# Design review: a minibinder for glycine cleavage system H protein

The target is a bacterial glycine cleavage system H protein, the lipoyl-bearing carrier that shuttles intermediates during glycine breakdown.

Target sequence: MRPQDRSYLESHEWALLEDNIAIIGITDFAVEQLGELVFLELPETGITVDRGDTLGEIESVKAVSEFYSPVAGTVTEVNAGLPDALEPLQENPLDKGWLVKIQVQDATAVEGLLDAAGYEEVVSTQS

The starting design is a helical minibinder of 65 residues: SEALYRYFMRRINEFARKVENGEPLTEQEIIDLFKEINAAPHRLTKAQLHELLRQIRKVYLAFMQ

Modelled complex:
């Protein structure tokens, strides 16, 4: 079971809400499907996004994929070291490999997203 | 720079020839070239970087076939 402290998208992003900051990343399943990561583009801080907007791009040796925002809000921080050194994303995508922090209005920002059990069902149908 | 772009393209083309001709080449050597290209982002334009990644990916996919 993946961490239960956060919410998930069927597209394999996760959102961990701490107060009014949503920490965003991709799951270990997404990284497994991509393979060896070789490129990452993160958004500019200060932009405003809606749920489902493109935040950036991840490329591997075999695939190119966009990643999307699980929440609406303002990007306040990015993991700026990741584009230069992808190992934390490759090896620890659920913790050290976080991508973006988004300031949200309140806890309703994650309503309707999958919990860990719901995400495990998505993974089981795609495996 | 244009010189760095042509350097990487030349190395990609050498790898492409090795794959086509069955000459010695390892998967790790191809992955390492991906990483070298991505590690030089401030000396390549975004368009140059994207094109190099596209070309080396073609080599990788042919290698894995």
């Amino acid at each position: 079971m993946r961490p239960q402290d956060r919410s998930y998208l069927e597209s394999h992003e996760w959102a961990l809400l701490e107060d009014n900051i949503a920490i965003i990343g991709i799951t270990d399943f997404a990284v497994e499907q991509l393979g060896e990561l070789v490129f990452l583009e993160l958004p500019e801080t200060g932009i405003t996004v809606d749920r489902g907007d493109t935040l950036g791009e991840i490329e591997s040796v075999k695939a190119v994929s966009e990643f999307y925002s699980p929440v609406a809000g303002t990007v306040t921080e990015v993991n700026a070291g990741l584009p230069d050194a992808l190992e934390p994303l490759q090896e620890n995508p659920l913790d050290k490999g976080w991508l973006v922090k988004i300031q949200v209005q309140d806890a309703t920002a994650v309503e309707g997203l999958l919990d860990a059990a719901g995400y495990e069902e998505v993974v089981s149908t795609q495996s | 720079s244009e010189a760095l772009y042509r350097y990487f393209m030349r190395r990609i083309n050498e790898f492409a020839r090795k794959v086509e001709n069955g000459e010695p080449l390892t998967e790790q050597e191809i992955i390492d070239l991906f990483k070298e290209i991505n590690a030089a982002p401030h000396r390549l334009t975004k368009a140059q970087l994207h094109e190099l990644l596209r070309q080396i990916r073609k080599v990788y996919l042919a290698f894995m076939q």

The site spans target strands and loops, where hydrophobic V38, F39 and V61 lie among acidic E36, E41 and E59 and basic K62. The binder meets it with helices 2 and 3. Every structure and binding outcome here comes from computation, with no experimental measurement behind it. Each step mutates the parent sequence, meaning the best design so far.

## Step 1: I31→E and K46→Y

Binder I31 in helix 2 rests against target E36, and K46 in helix 3 forms a salt bridge with target E41. The variant comes out far behind in the prediction, without a reliable binding pose. Placing an acid beside E36 and removing a charge pair could both contribute.

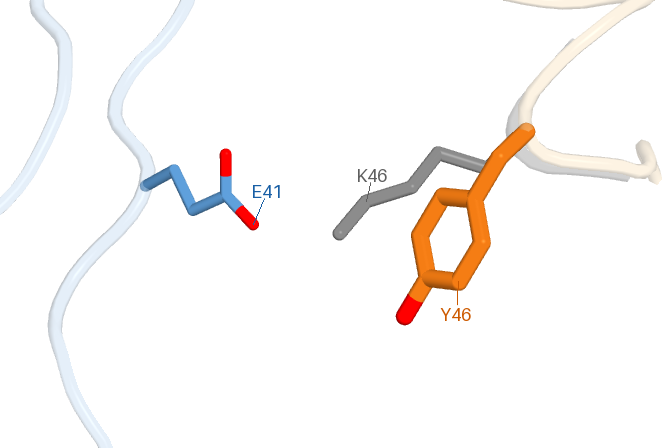
K46→Y near target E41, overlaid on the parent's pose, with the old side chain gray, the new one orange and target residues blue. Here and below, any dashes link polar atoms that lie close in one sampled model; the discussion ignores those that don't recur across predictions.

## Step 2: L49→K and R57→K

In helix 3, L49 touches target F39, while R57 pairs with target E59, hydrogen-bonds to the S60 backbone and lies against V61 and K62. These mutations are predicted to be very harmful, and docking becomes uncertain. Lysine may suit the F39 surface poorly, and it lacks arginine's broad hydrogen-bonding group.

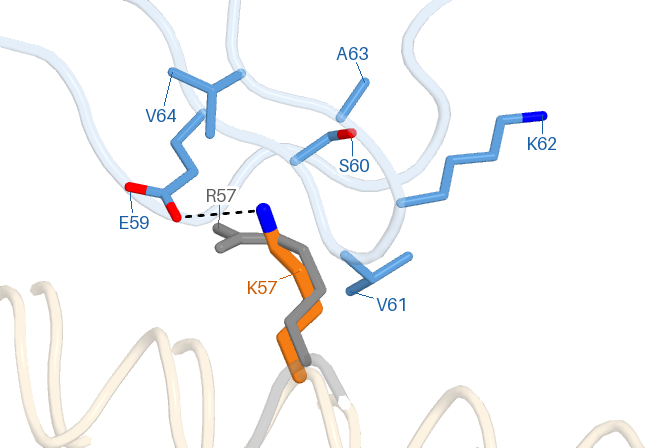
R57→K with target residues E59 through V64.

## Step 3: F15→L and L53→M

F15 in helix 1 has no steady target contact, whereas L53 in helix 3 sits against target F39. The prediction puts this pair behind the parent sequence. No dependable pose emerges, perhaps because the binder's own packing shifts or flexible methionine fits F39 less well.

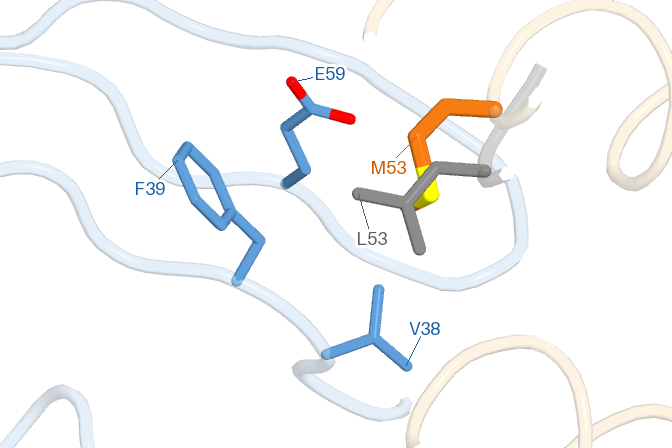
L53→M with target V38, F39 and E59.

## Step 4: Y5→F and P41→R

Neither Y5 in helix 1 nor P41 in helix 2 consistently reaches the target. The variant comes out far ahead in the prediction, and both mutations enter the parent sequence.

F5 stays off the interface, but R41 now lies against target F39 and P83. Binder H42 gains a hydrogen bond to target D84, and binder N38 trades its hydrogen bond to the target backbone at V38 for one at P83. Arginine's reach plausibly extends the interface, though neither mutation is tested alone.

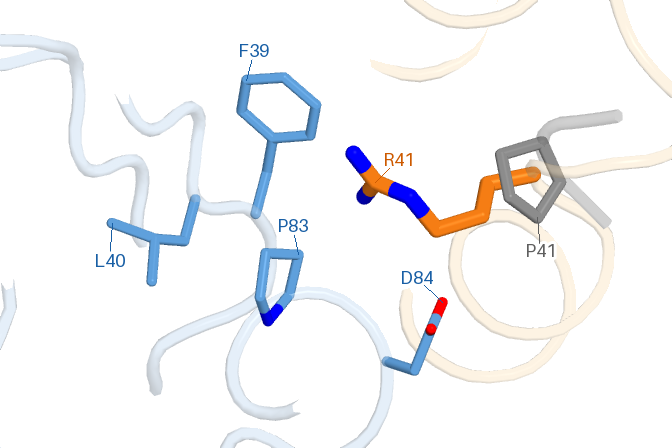
P41→R with target F39, L40, P83 and D84.

## Step 5: R41→K and L53→I

Binder R41 touches target F39 and P83, and L53 also meets F39. Replacing them is predicted to do great harm, leaving no trustworthy pose. Charge and hydrophobicity are conserved, so side-chain shape probably matters at one or both positions.

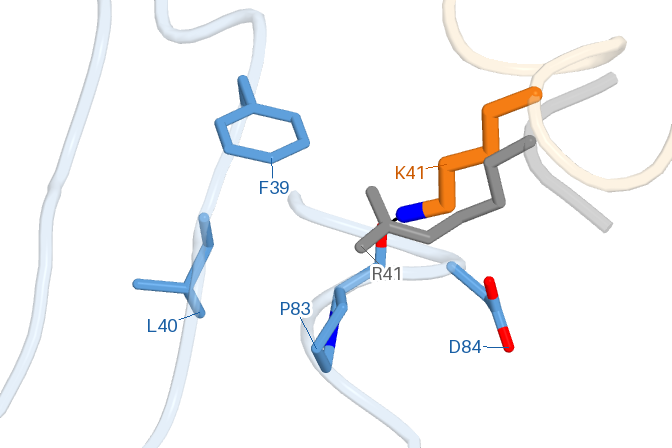
R41→K with target F39, L40, P83 and D84.

## Step 6: L53→Y and R57→W

L53 contacts target F39, and R57 engages the target from E59 to K62. The aromatic pair falls far behind in the prediction and cannot be placed reliably. Tryptophan cannot form the E59 salt bridge, and the added bulk may fit poorly.

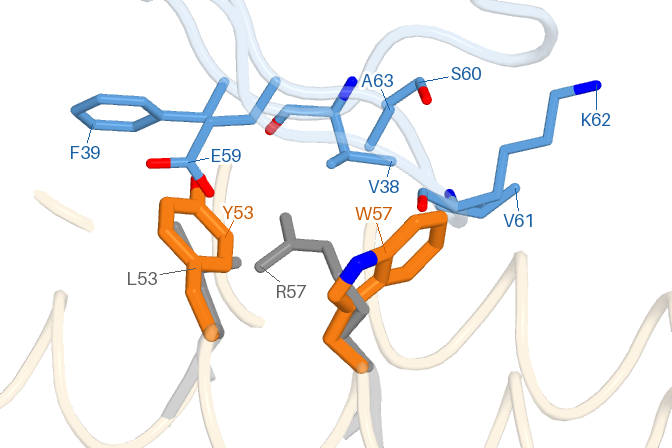
R57→W and L53→Y overlaid on the parent's pose, with target V38, F39 and E59 through A63.

## Step 7: R41→A and R57→L

R41 leans on target F39 and P83, while R57 bonds to target E59 and S60. Losing both arginines is predicted to be very harmful. The pose is unresolved, plausibly because alanine lacks reach and leucine offers no polar group.

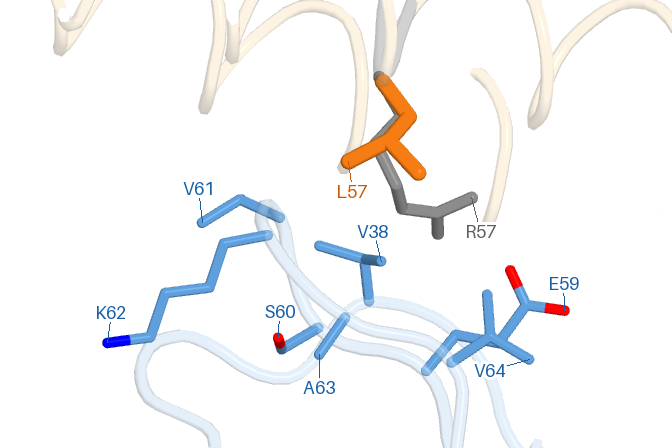
R57→L overlaid on the parent's pose, with target V38 and E59 through V64.

## Step 8: N38→M and R57→M

N38 in helix 2 and R57 hydrogen-bond to the target backbone at P83 and S60, respectively. In the prediction, the double methionine trails far behind, with no settled pose. Methionine offers length, but probably cannot replace those bonds or the E59 charge pair.

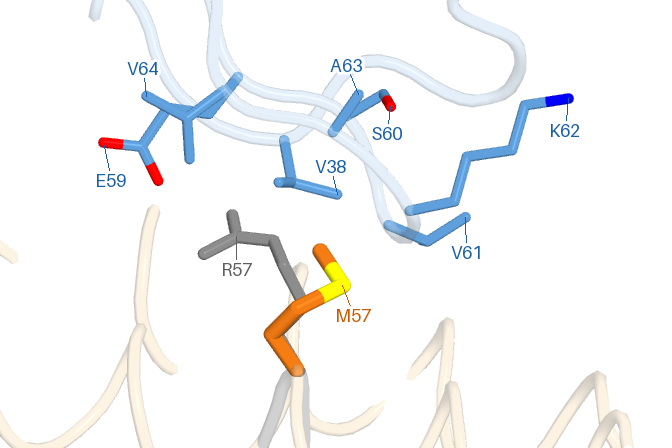
R57→M overlaid on the parent's pose, with target V38 and E59 through V64.

## Step 9: L53→Y and Y60→W

L53 meets target F39, and Y60 in helix 3 covers target V61 and K62. Enlarging both is predicted to be strongly harmful. The new rings keep those partners, but binder H42, H50 and L61 lose contact with target D84, F39 and K62, respectively. The extra bulk may push neighboring residues away.

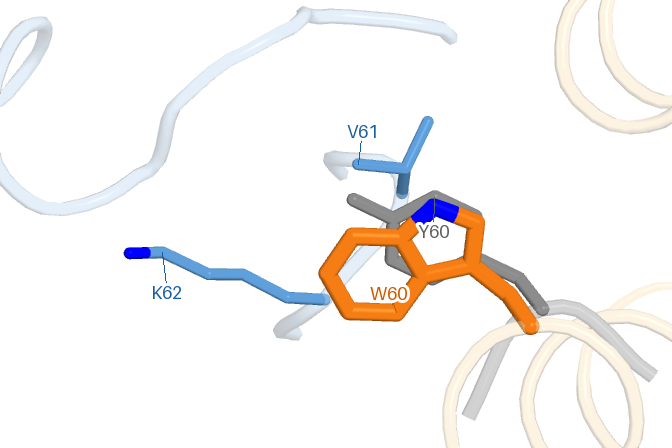
Y60→W with target V61 and K62.

## Step 10: N21→K and K46→R

N21 in helix 1 makes no lasting target contact, and K46 pairs with target E41. The mutations are predicted to be harmless but bring no clear gain, so neither is kept. K21 stays off the interface and R46 preserves the salt bridge, although binder R41 loses contact with target P83. Either positive side chain appears adequate at position 46.

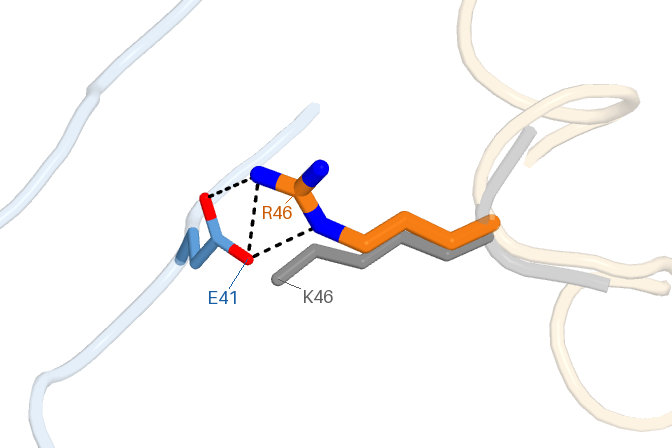
K46→R with target E41.

## Step 11: N13→D and L49→V

N13 in helix 1 has no regular target partner, while L49 touches target F39. This variant comes out ahead in the prediction and becomes the parent sequence.

D13 remains off the interface, and V49 still meets F39. Binder H42 loses its hydrogen bond to target D84, which now pairs with binder R41. Binder K35 keeps its salt bridge to target E36 but loses the packing there. R41 also leaves target F39, and Y60 leaves target K62. These contacts do not clearly explain the gain or show which mutation supplies it.

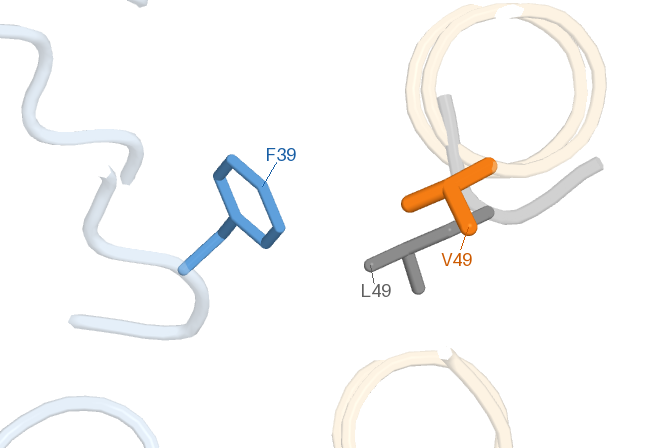
L49→V with target F39.

## Step 12: L53→I and R57→Y

L53 lies against target F39, and R57 bonds to target E59 and S60. Substantial harm is predicted, with no credible pose. Tyrosine removes the positive charge, and isoleucine's branching near the backbone may disturb packing.

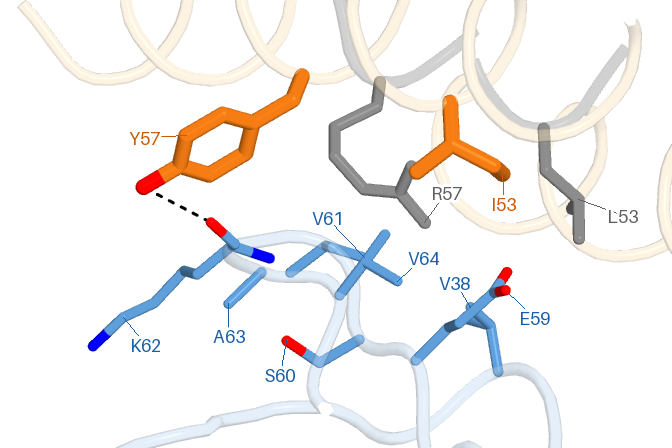
R57→Y and L53→I with target V38 and E59 through V64.

## Step 13: N38→D and Y60→L

N38 bonds to the target backbone at P83, and Y60 rests on target V61. The pair lands far behind in the prediction, its placement uncertain. Aspartate cannot donate a side-chain hydrogen bond and may be repelled by this acidic surface, while leucine may cover V61 less well.

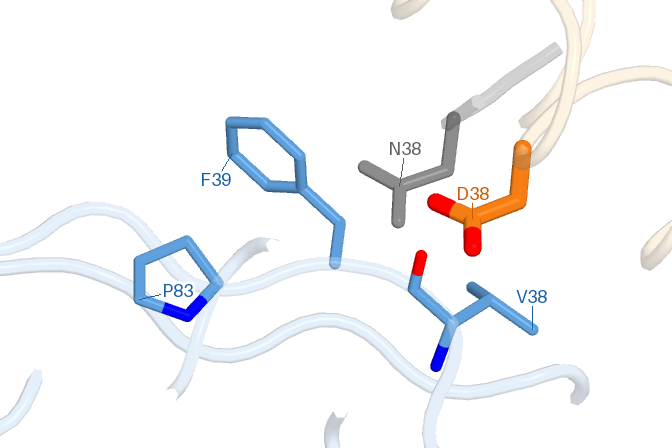
N38→D with target V38, F39 and P83.

## Step 14: F34→V and R57→A

F34 in helix 2 spans target V38 and V61, and R57 engages target E59 through K62. Shortening both is predicted to be very harmful. No reliable complex emerges, probably because hydrophobic coverage and polar bonds are removed together.

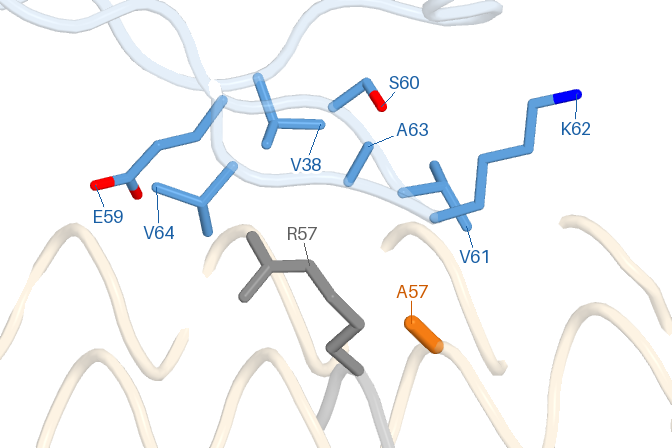
R57→A with target V38 and E59 through V64.

## Step 15: K46→L and Y60→E

K46 pairs with target E41, and Y60 contacts target V61. The prediction places this variant behind the parent sequence. L46 only grazes target F39 and E41, while E60 still touches V61. Binder K35 regains its packing against target E36, and H42 its bond to target D84. The lost salt bridge or added negative charge may outweigh those gains.

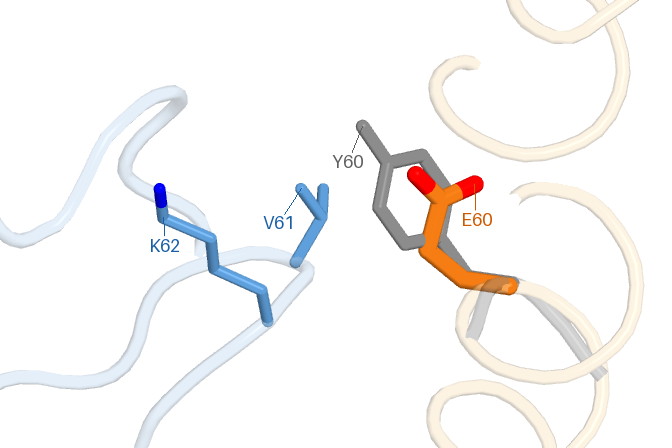
Y60→E with target V61 and K62.

## Step 16: R41→A and Y60→L

R41 touches target P83 and pairs with D84, while Y60 sits on target V61. These mutations come out far behind in the prediction, without a dependable pose. Alanine cannot keep the salt bridge, a likely cost, though L60 may share responsibility.

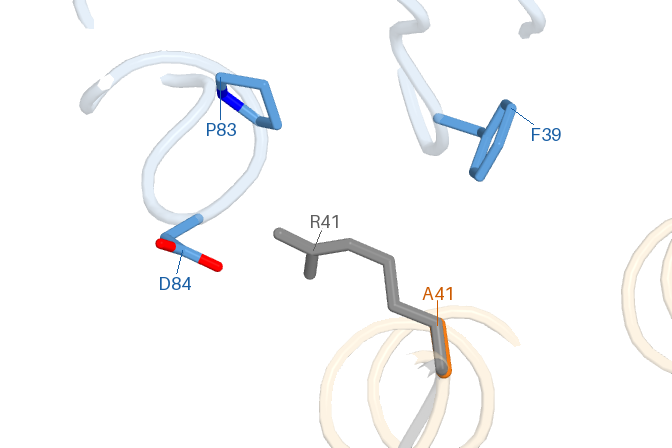
R41→A overlaid on the parent's pose, with target F39, P83 and D84.

## Step 17: H50→M and Y60→F

In helix 3, H50 meets target F39 and Y60 meets target V61. The combination is predicted to be harmful. Both replacements keep those partners, binder H42 regains target D84, and binder R41 loses target P83. The histidine ring or tyrosine hydroxyl may matter, but the contacts leave the cause unclear.

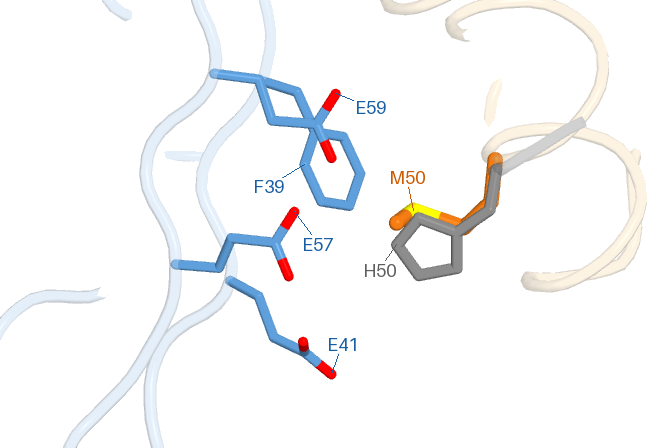
H50→M with target F39, E41, E57 and E59.

## The resulting design: Y5→F, N13→D, P41→R and L49→V

The best design is the step 11 variant, which comes out far ahead of the start in the prediction and has a confidently modelled interface.

Final sequence: SEALFRYFMRRIDEFARKVENGEPLTEQEIIDLFKEINAARHRLTKAQVHELLRQIRKVYLAFMQ

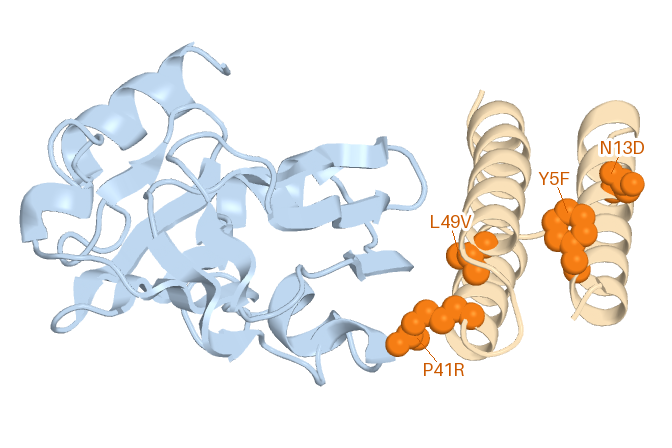
The final complex, with the target pale blue, the binder pale orange and side chains that differ from the start as orange spheres.

## What this target wants

The predictions favor hydrophobic packing bordered by positive charge. Binder V49, H50 and L53 gather around target F39, F34 covers target V38 and V61, and Y60 and L61 meet the target's V61–K62 loop. Around them, binder K35, R41, K46 and R57 pair with target E36, D84, E41 and E59, respectively. Binder I31 adds packing at E36, and the N38 amide bonds to the target backbone at P83.

The favored designs keep arginine at 41 and 57, leucine at 53 and tyrosine at 60, with a compact hydrophobic residue at 49 and either lysine or arginine at 46. Because all mutations come in pairs, these individual preferences remain inferences. The predictions argue against bulky rings at 53, new acids facing the site, and replacing the arginine at 41 or 57, even with lysine.